Client: The target is a DUF2087 domain-containing protein. Its sequence is: MHDFSKLKNYLDVEGRVKQFPSKRNKGKLQKLVLEYLADKFEPGVIYTEKEVNALLNQHHTFTDPAMLRREMFENGLIHRKSDGSEYWCSYTHTNSA

The starting design, a 91-residue minibinder, is: MSEESVREILKNNPELFDSLFEAYMEIKALGETEAEIFEFVLSNFDNWLESQGIPPESEGEEVEVEGFTFTKAEKEHIEVLKELLKEYEAQ

Co-folded model of the target and the binder:
């Protein structure tokens, strides 16, 4: 699990997610897409919901940031206050270390 | 889902077949392996099934092909998709 090569058919030439995979294979590709998107977040930054949506919109093409945000939250990749006012990402899944 | 059911679905849903053919041609043009091509084609088929309220069932036995995991049922569906899409391409 040290790269995103299995996602290449789900990304466009600019590296944006062009399609969300099906849930087959216990959702492994879905989670990999969400991990890919989590890497676009800056550690230590607090985002509003609008800022999360804007960041997601820079990195996918099908205009469904609410679904992606919900999936990322449900998979523990981003966190939020219970009122949804603040989001942050603590996930780091890069092979840089 | 049986091979016969996959064929019936595709026969009765030409817009689905057209979208799967478009996906097949797009990924094949990138020079991808057959496993990569049909993983993507199958993902599109499964998403359509879910949109119709048909759960995409996977039997429990898994086989790994070129880094992708498929169930026995999925391999059977891939063989049907491969047959139909390649036949249409040769048309």
């Amino acid at each position: 699990m040290h790269d995103f090569s299995k996602l290449k058919n789900y990304l466009d030439v600019e590296g944006r997610v062009k399609q969300f995979p099906s849930k087959r294979n216990k959702g492994k590709l879905q989670k990999l897409v969400l991990e890919y998107l989590a890497d676009k977040f800056e550690p230590g930054v607090i985002y509003t919901e609008k800022e999360v949506n804007a960041l997601l919109n820079q990195h996918h093409t099908f205009t469904d940031p609410a679904m992606l945000r919900r999936e990322m939250f449900e998979n523990g990749l981003i966190h939020r206050k219970s009122d949804g006012s603040e989001y942050w990402c603590s996930y780091t899944h890069t092979n840089s270390a | 889902m049986s091979e016969e059911s996959v064929r019936e679905i595709l026969k009765n849903n030409p817009e689905l077949f057209d979208s799967l053919f478009e996906a097949y041609m797009e990924i094949k043009a990138l020079g991808e392996t057959e496993a990569e091509i049909f993983e993507f084609v199958l993902s599109n088929f499964d998403n359509w099934l879910e949109s119709q309220g048909i759960p995409p069932e996977s039997e429990g036995e898994e086989v790994e092909v070129e880094g992708f995991t498929f169930t026995k049922a999925e391999k059977e569906h891939i063989e049907v998709l491969k047959e139909l899409l390649k036949e249409y391409e040769a048309q």

Where does it sit?

Consultant: On a positively charged site: the target's helical Lys8, Asn9, Tyr10 and Leu29, plus its loop from Lys18 to Asn25. Every structure and outcome here is computed, with nothing measured in a laboratory.

Client: Each step mutates the baseline, the best binder so far. Binder Ser43 touches target Tyr10 and hydrogen-bonds to it and the Ser22 backbone. Is predicted binding impaired by Ser43→Thr?

Consultant: Yes, impaired, and no reliable pose emerges. Threonine keeps the hydroxyl, but its branching methyl may crowd this spot.

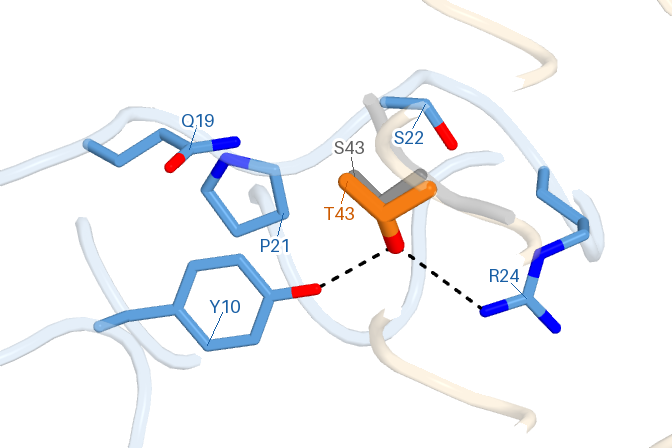
Ser43→Thr near target Tyr10 and Ser22, with the old side chain gray, the new one orange and target residues blue. Throughout, dashed lines are the polar contacts of just the one model drawn; the description keeps to bonds found in a majority of the models.

Client: Binder Glu26 forms a salt bridge with target Lys18. Binder Glu39 hydrogen-bonds to target Tyr10, touches Leu29 and pairs with Arg24. Is the Glu26→Asp, Glu39→Leu variant predicted to bind more strongly?

Consultant: No, it appears to bind far more weakly, and its placement is uncertain. Shortening one acid or removing the other could break charge pairing, but their effects can't be separated.

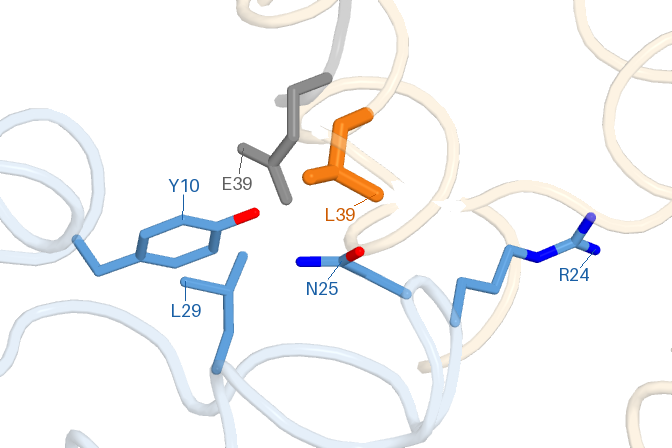
Glu39→Leu near target Tyr10, Arg24 and Leu29.

Client: Tell me whether Ser43→His, replacing that hydroxyl beside target Tyr10 and Ser22, leaves predicted binding better or worse.

Consultant: Neither; it looks about equal. Histidine hydrogen-bonds to target Ser22 and touches Pro21, Arg24 and Leu29, perhaps offsetting the Tyr10 contacts lost here and at binder Glu39. Serine stays.

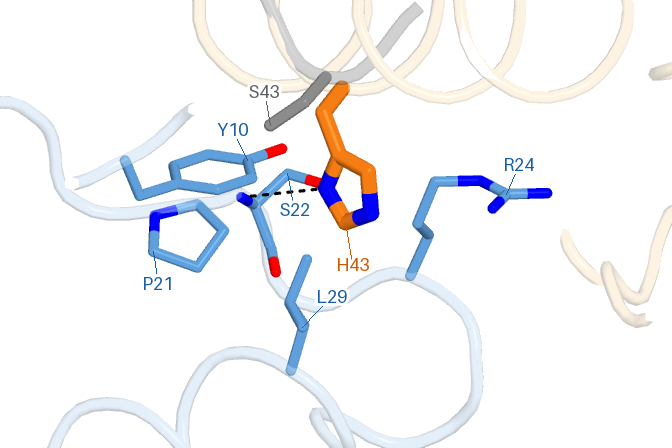
Ser43→His near target Pro21, Ser22 and Arg24.

Client: Binder loop residue Gly67 grazes target Lys6. Relative to the baseline, is Gly67→Trp tighter or looser?

Consultant: Neither; predicted affinity is similar. Tryptophan rests against target Lys6, while binder Phe68 loses that contact. Other contacts come and go, suggesting an even trade.

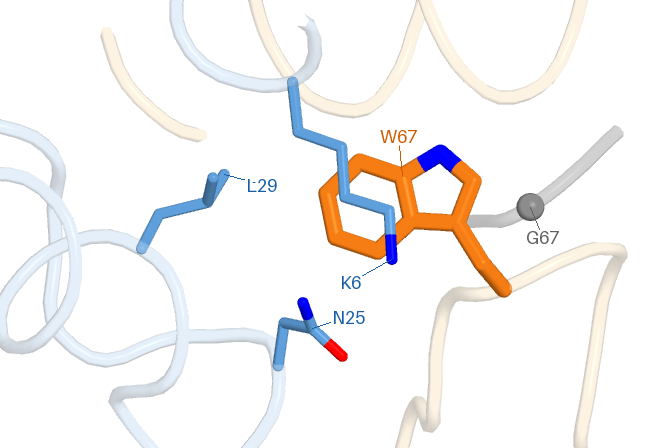
Gly67→Trp near target Lys6.

Client: Binder Thr69, on a strand, touches target Asn25. Is binding impaired by Thr69→His together with Ser43→Tyr, at the contact with target Tyr10 and Ser22?

Consultant: Yes, severely in the prediction, with no dependable pose. Tyrosine may be too long for position 43, though either mutation could be responsible.

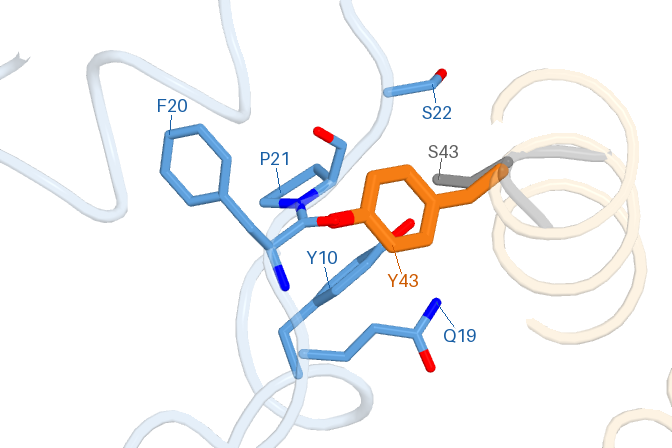
Ser43→Tyr, laid onto the earlier design's pose, near target Tyr10 and Ser22.

Client: Binder Glu32 pairs with target Lys8, and binder Glu39 with target Arg24. Is the Glu32→Arg, Glu39→Phe variant predicted to bind more strongly?

Consultant: No, more weakly, and it can't be placed confidently. Removing two acids and adding a positive charge probably suits this basic site poorly.

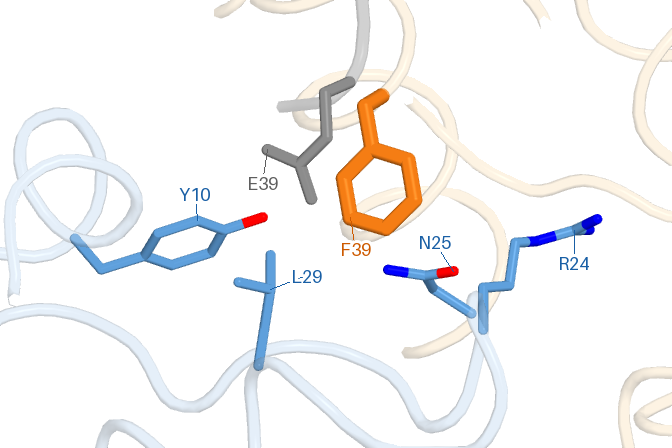
Glu39→Phe near target Tyr10, Arg24 and Leu29.

Client: In the binder's loops, Glu32 meets target Lys8, while Ser58 has no lasting contact. Does Glu32→Ser with Ser58→Glu leave predicted binding better or worse?

Consultant: Better, so both enter the baseline. Ser32 hydrogen-bonds to target Asn9, Glu58 finds no steady partner, and binder Glu39 loses its bridge to target Arg24. The new hydrogen bond or the relocated charge may help; neither mutation is tested alone.

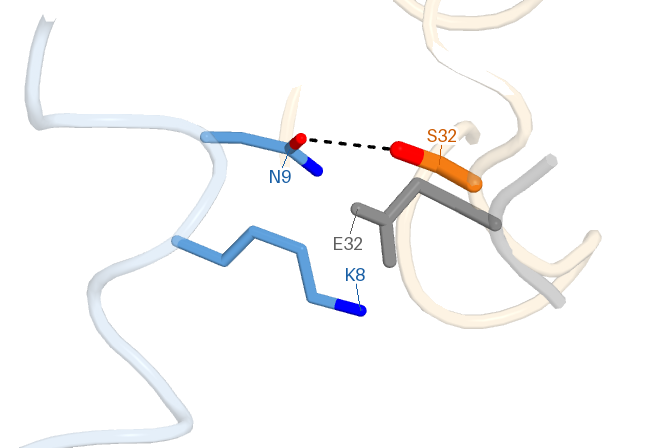
Glu32→Ser near target Lys8 and Asn9.

Client: Binder Asn44 hydrogen-bonds to target Gln19. Against this baseline, is Asn44→Gln tighter or looser?

Consultant: Looser, as modelled. Glutamine only brushes target Gln19, so its extra methylene probably carries the amide out of bonding position.

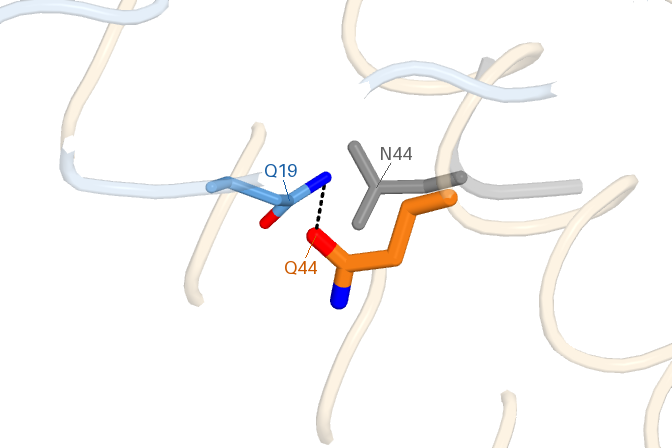
Asn44→Gln near target Gln19.

Client: Binder Thr69 now meets target Asn25 through both packing and a backbone hydrogen bond. Is predicted binding impaired by Thr69→Asn?

Consultant: No, it's preserved. The packing goes but the backbone bond remains, suggesting that threonine's side chain contributes little.

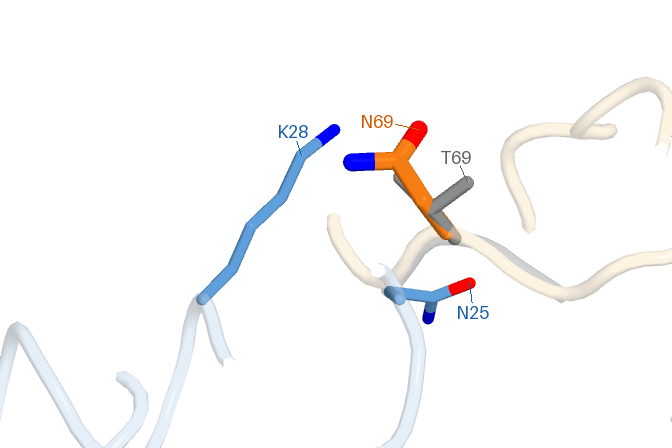
Thr69→Asn near target Asn25 and Lys28.

Client: Binder Leu30 has no consistent target contact. Is the Leu30→Trp variant predicted to bind more strongly?

Consultant: No, it appears comparable. Tryptophan reaches target Val13, but binder Asp46 loses a hydrogen bond to target Ser22, possibly cancelling the gain.

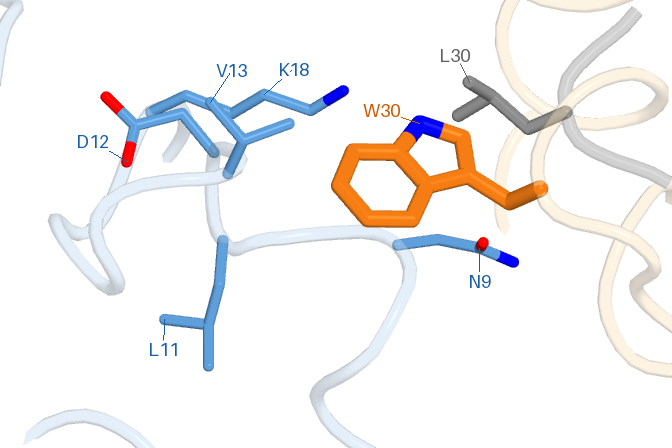
Leu30→Trp near target Asn9 and Val13.

Client: Binder Asn47 hydrogen-bonds to the target's Phe20 backbone and lies against Ser22. Tell me whether Asn47→His leaves predicted binding better or worse.

Consultant: Neither; it looks about equal. Histidine makes the same contacts, a ring nitrogen presumably standing in for the amide.

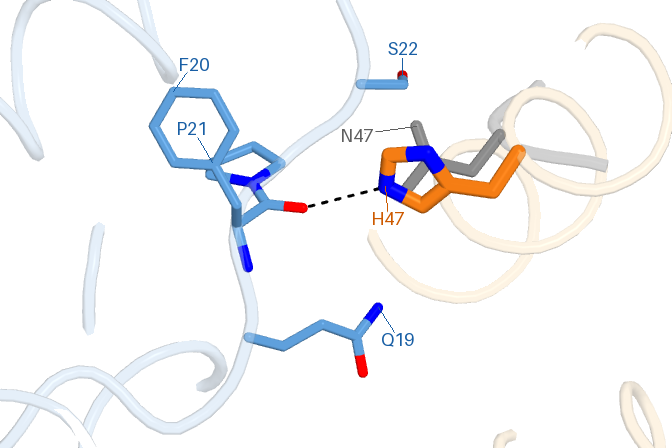
Asn47→His near target Phe20 and Ser22.

Client: Binder Asp46 hydrogen-bonds to target Ser22 and forms a salt bridge with Arg24. Is Asp46→Tyr tighter or looser than the baseline?

Consultant: Far tighter in the prediction, and it's carried forward. Tyrosine gives up both polar bonds but lies against target Arg24. That arginine also gains a salt bridge from binder Glu39, a backbone hydrogen bond from Thr69 and packing from Phe70. The ring may hold it where these partners can reach it.

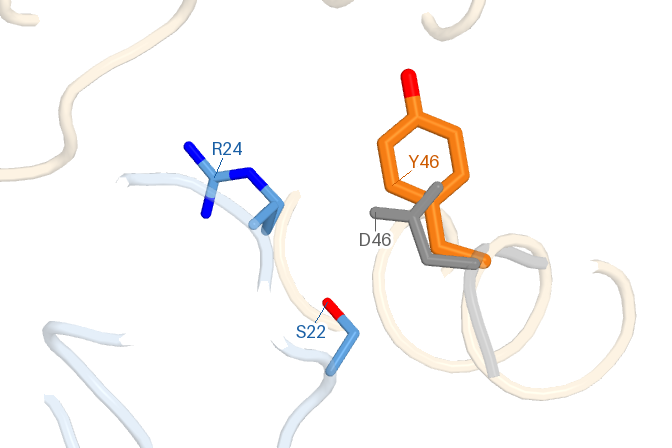
Asp46→Tyr near target Ser22 and Arg24.

Client: Binder Glu39 engages target Tyr10, Arg24 and Leu29, and binder Asn47 meets target Phe20 and Ser22. Is predicted binding impaired by Glu39→Trp with Asn47→Tyr?

Consultant: Yes, greatly, leaving no trustworthy pose. Two bulky rings may disrupt the polar contacts, though each one's share is unknown.

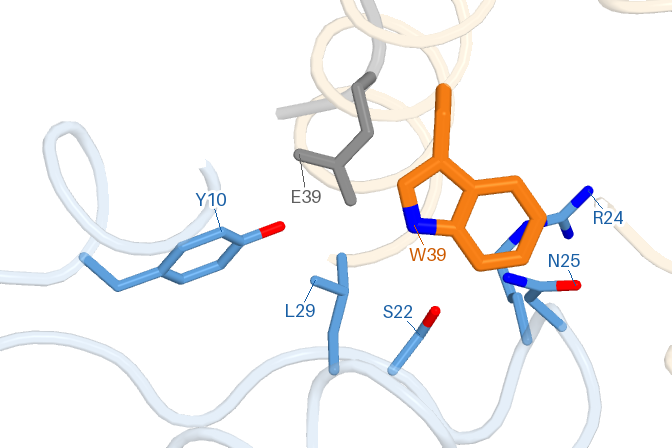
Glu39→Trp near target Tyr10, Arg24 and Leu29.

Client: Binder Phe40 nestles among target Asn9, Tyr10 and Gln19. Is the Phe40→Trp variant predicted to bind more strongly?

Consultant: No, far more weakly. Tryptophan keeps those neighbours and adds target Lys18, while binder Glu50 loses packing with target Lys23. The contacts don't explain so large a drop; the bigger ring may fit awkwardly.

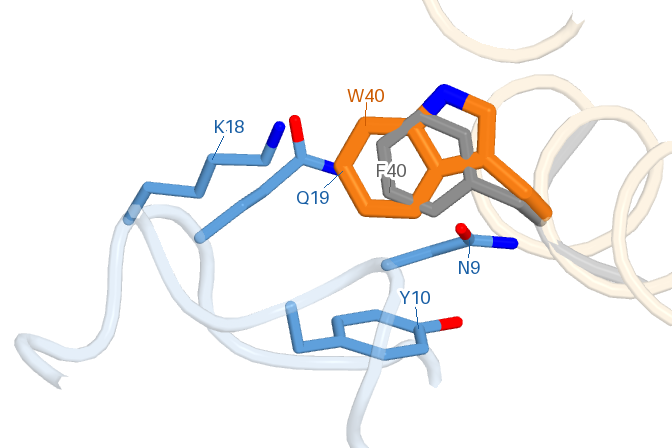
Phe40→Trp near target Asn9, Tyr10, Lys18 and Gln19.

Client: Binder Lys75 has no regular partner on the target. Does Lys75→Leu leave predicted binding better or worse?

Consultant: Neither. Leucine has no partner either, which probably explains the tie, although binder Glu58 now touches target Arg24.

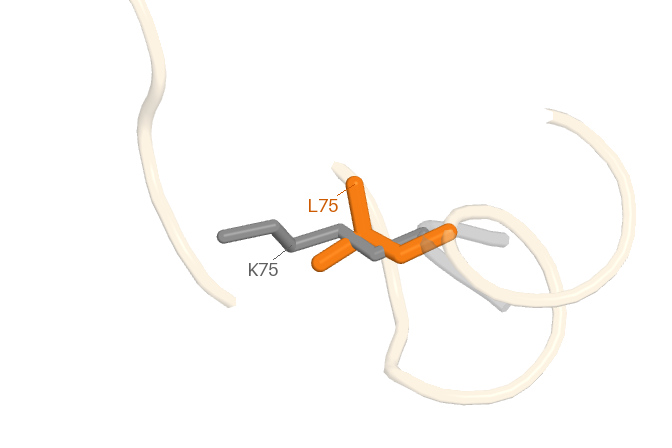
Lys75→Leu, with no target residue close enough to draw.

Client: Binder Ser32 hydrogen-bonds to target Asn9. Relative to the baseline, is Ser32→His tighter or looser?

Consultant: Looser, as computed. Histidine keeps that bond, and both it and binder Glu36 gain packing against target Lys8. These contacts don't account for the loss.

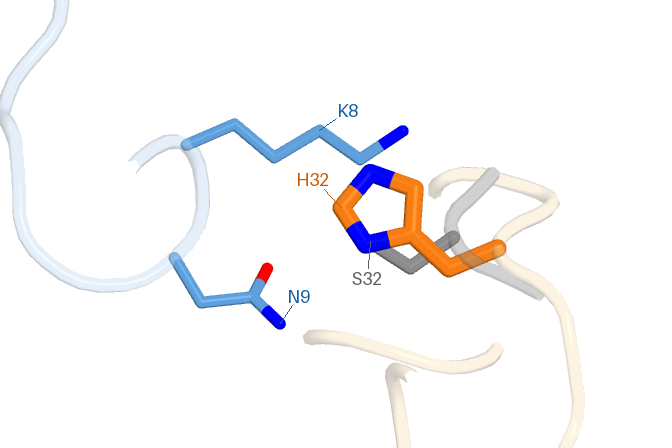
Ser32→His near target Lys8 and Asn9.

Client: Binder Glu74, on helix 4, lies against target Arg24 in a salt bridge. Is predicted binding impaired by Glu74→Met?

Consultant: Yes, badly. Methionine touches target Arg24 and Asn25 but carries no charge, and binder Glu50 loses its bridge to target Lys23. Packing apparently can't replace charge pairing here.

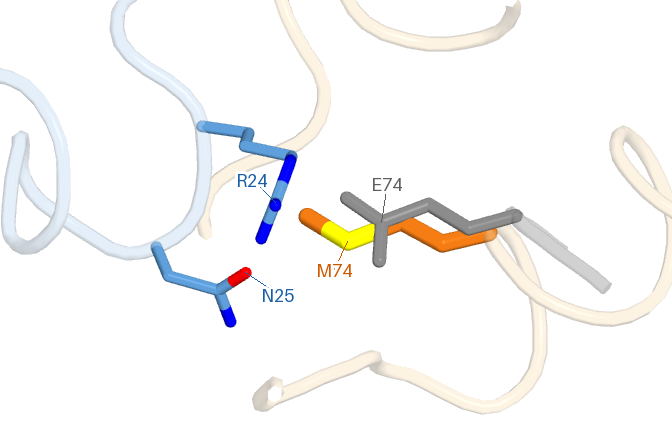
Glu74→Met near target Arg24 and Asn25.

Client: Back at the binder's ring among target Asn9, Tyr10 and Gln19, is the Phe40→His variant predicted to bind more strongly?

Consultant: No, far more weakly, with no settled placement. Histidine is smaller and more polar, and tryptophan is larger, so this spot seems to need phenylalanine's size and nonpolar character.

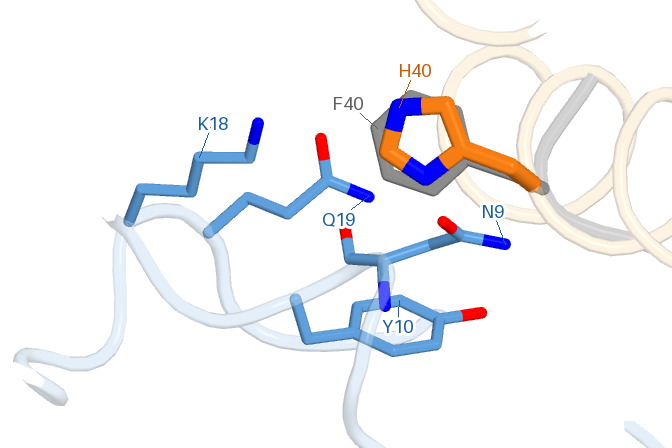
Phe40→His near target Asn9, Tyr10 and Gln19.

Client: Binder Ile27, on helix 2, leans on target Asn9. Tell me whether Ile27→Ala leaves predicted binding better or worse.

Consultant: Better, and it's kept. Alanine hardly reaches target Asn9, and binder Glu50 loses packing with target Lys23. No new contact explains the gain, though a smaller side chain may ease crowding around the asparagine.

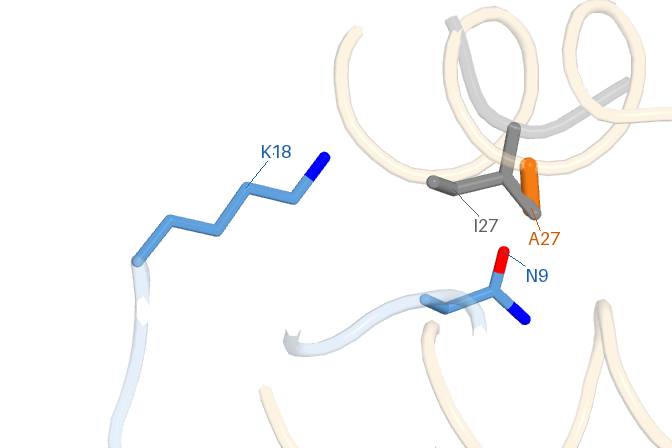
Ile27→Ala near target Asn9 and Lys18.

Client: Which design ranks highest overall?

Consultant: The one carrying Ile27→Ala, Glu32→Ser, Asp46→Tyr and Ser58→Glu. It is predicted to bind far better than the start, with a confidently modelled interface: MSEESVREILKNNPELFDSLFEAYMEAKALGSTEAEIFEFVLSNFYNWLESQGIPPEEEGEEVEVEGFTFTKAEKEHIEVLKELLKEYEAQ

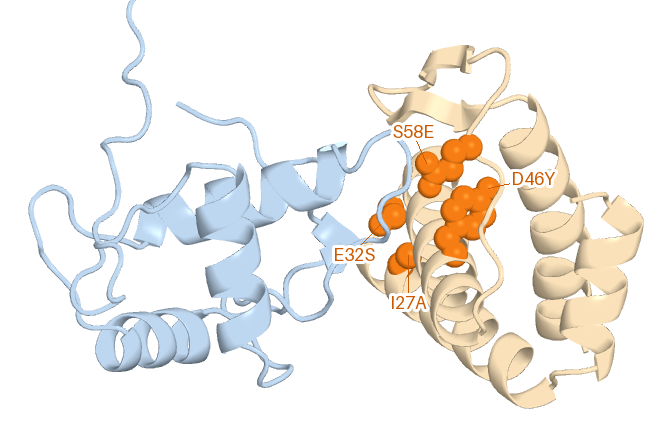
The final complex, with the target pale blue, the binder pale orange and side chains that differ from the start as orange spheres.

Client: What does this target want from a binder?

Consultant: The predictions favor an interface carried by the binder's helix 3. It places phenylalanine at 40 among target Asn9, Tyr10 and Gln19, with compact hydrogen-bonding side chains at 43, 44 and 47 along the target's loop. Histidine is tolerated at 43 and 47.

They also favor surrounding target Arg24 with the binder's Leu42, Tyr46, Phe70 and negatively charged Glu74, and keeping binder positions 27 and 32 small beside target Asn9. Binder Glu26 and Glu36 pair with target Lys18 and Lys8. Binder Glu39 looks worth keeping against target Tyr10, though it is only ever replaced alongside another mutation.

In the binder, they argue against threonine at 43, a longer amide at 44, a larger or more polar ring at 40, histidine at 32 and loss of the charge at 74. Extra contacts alone don't ensure tighter predicted binding.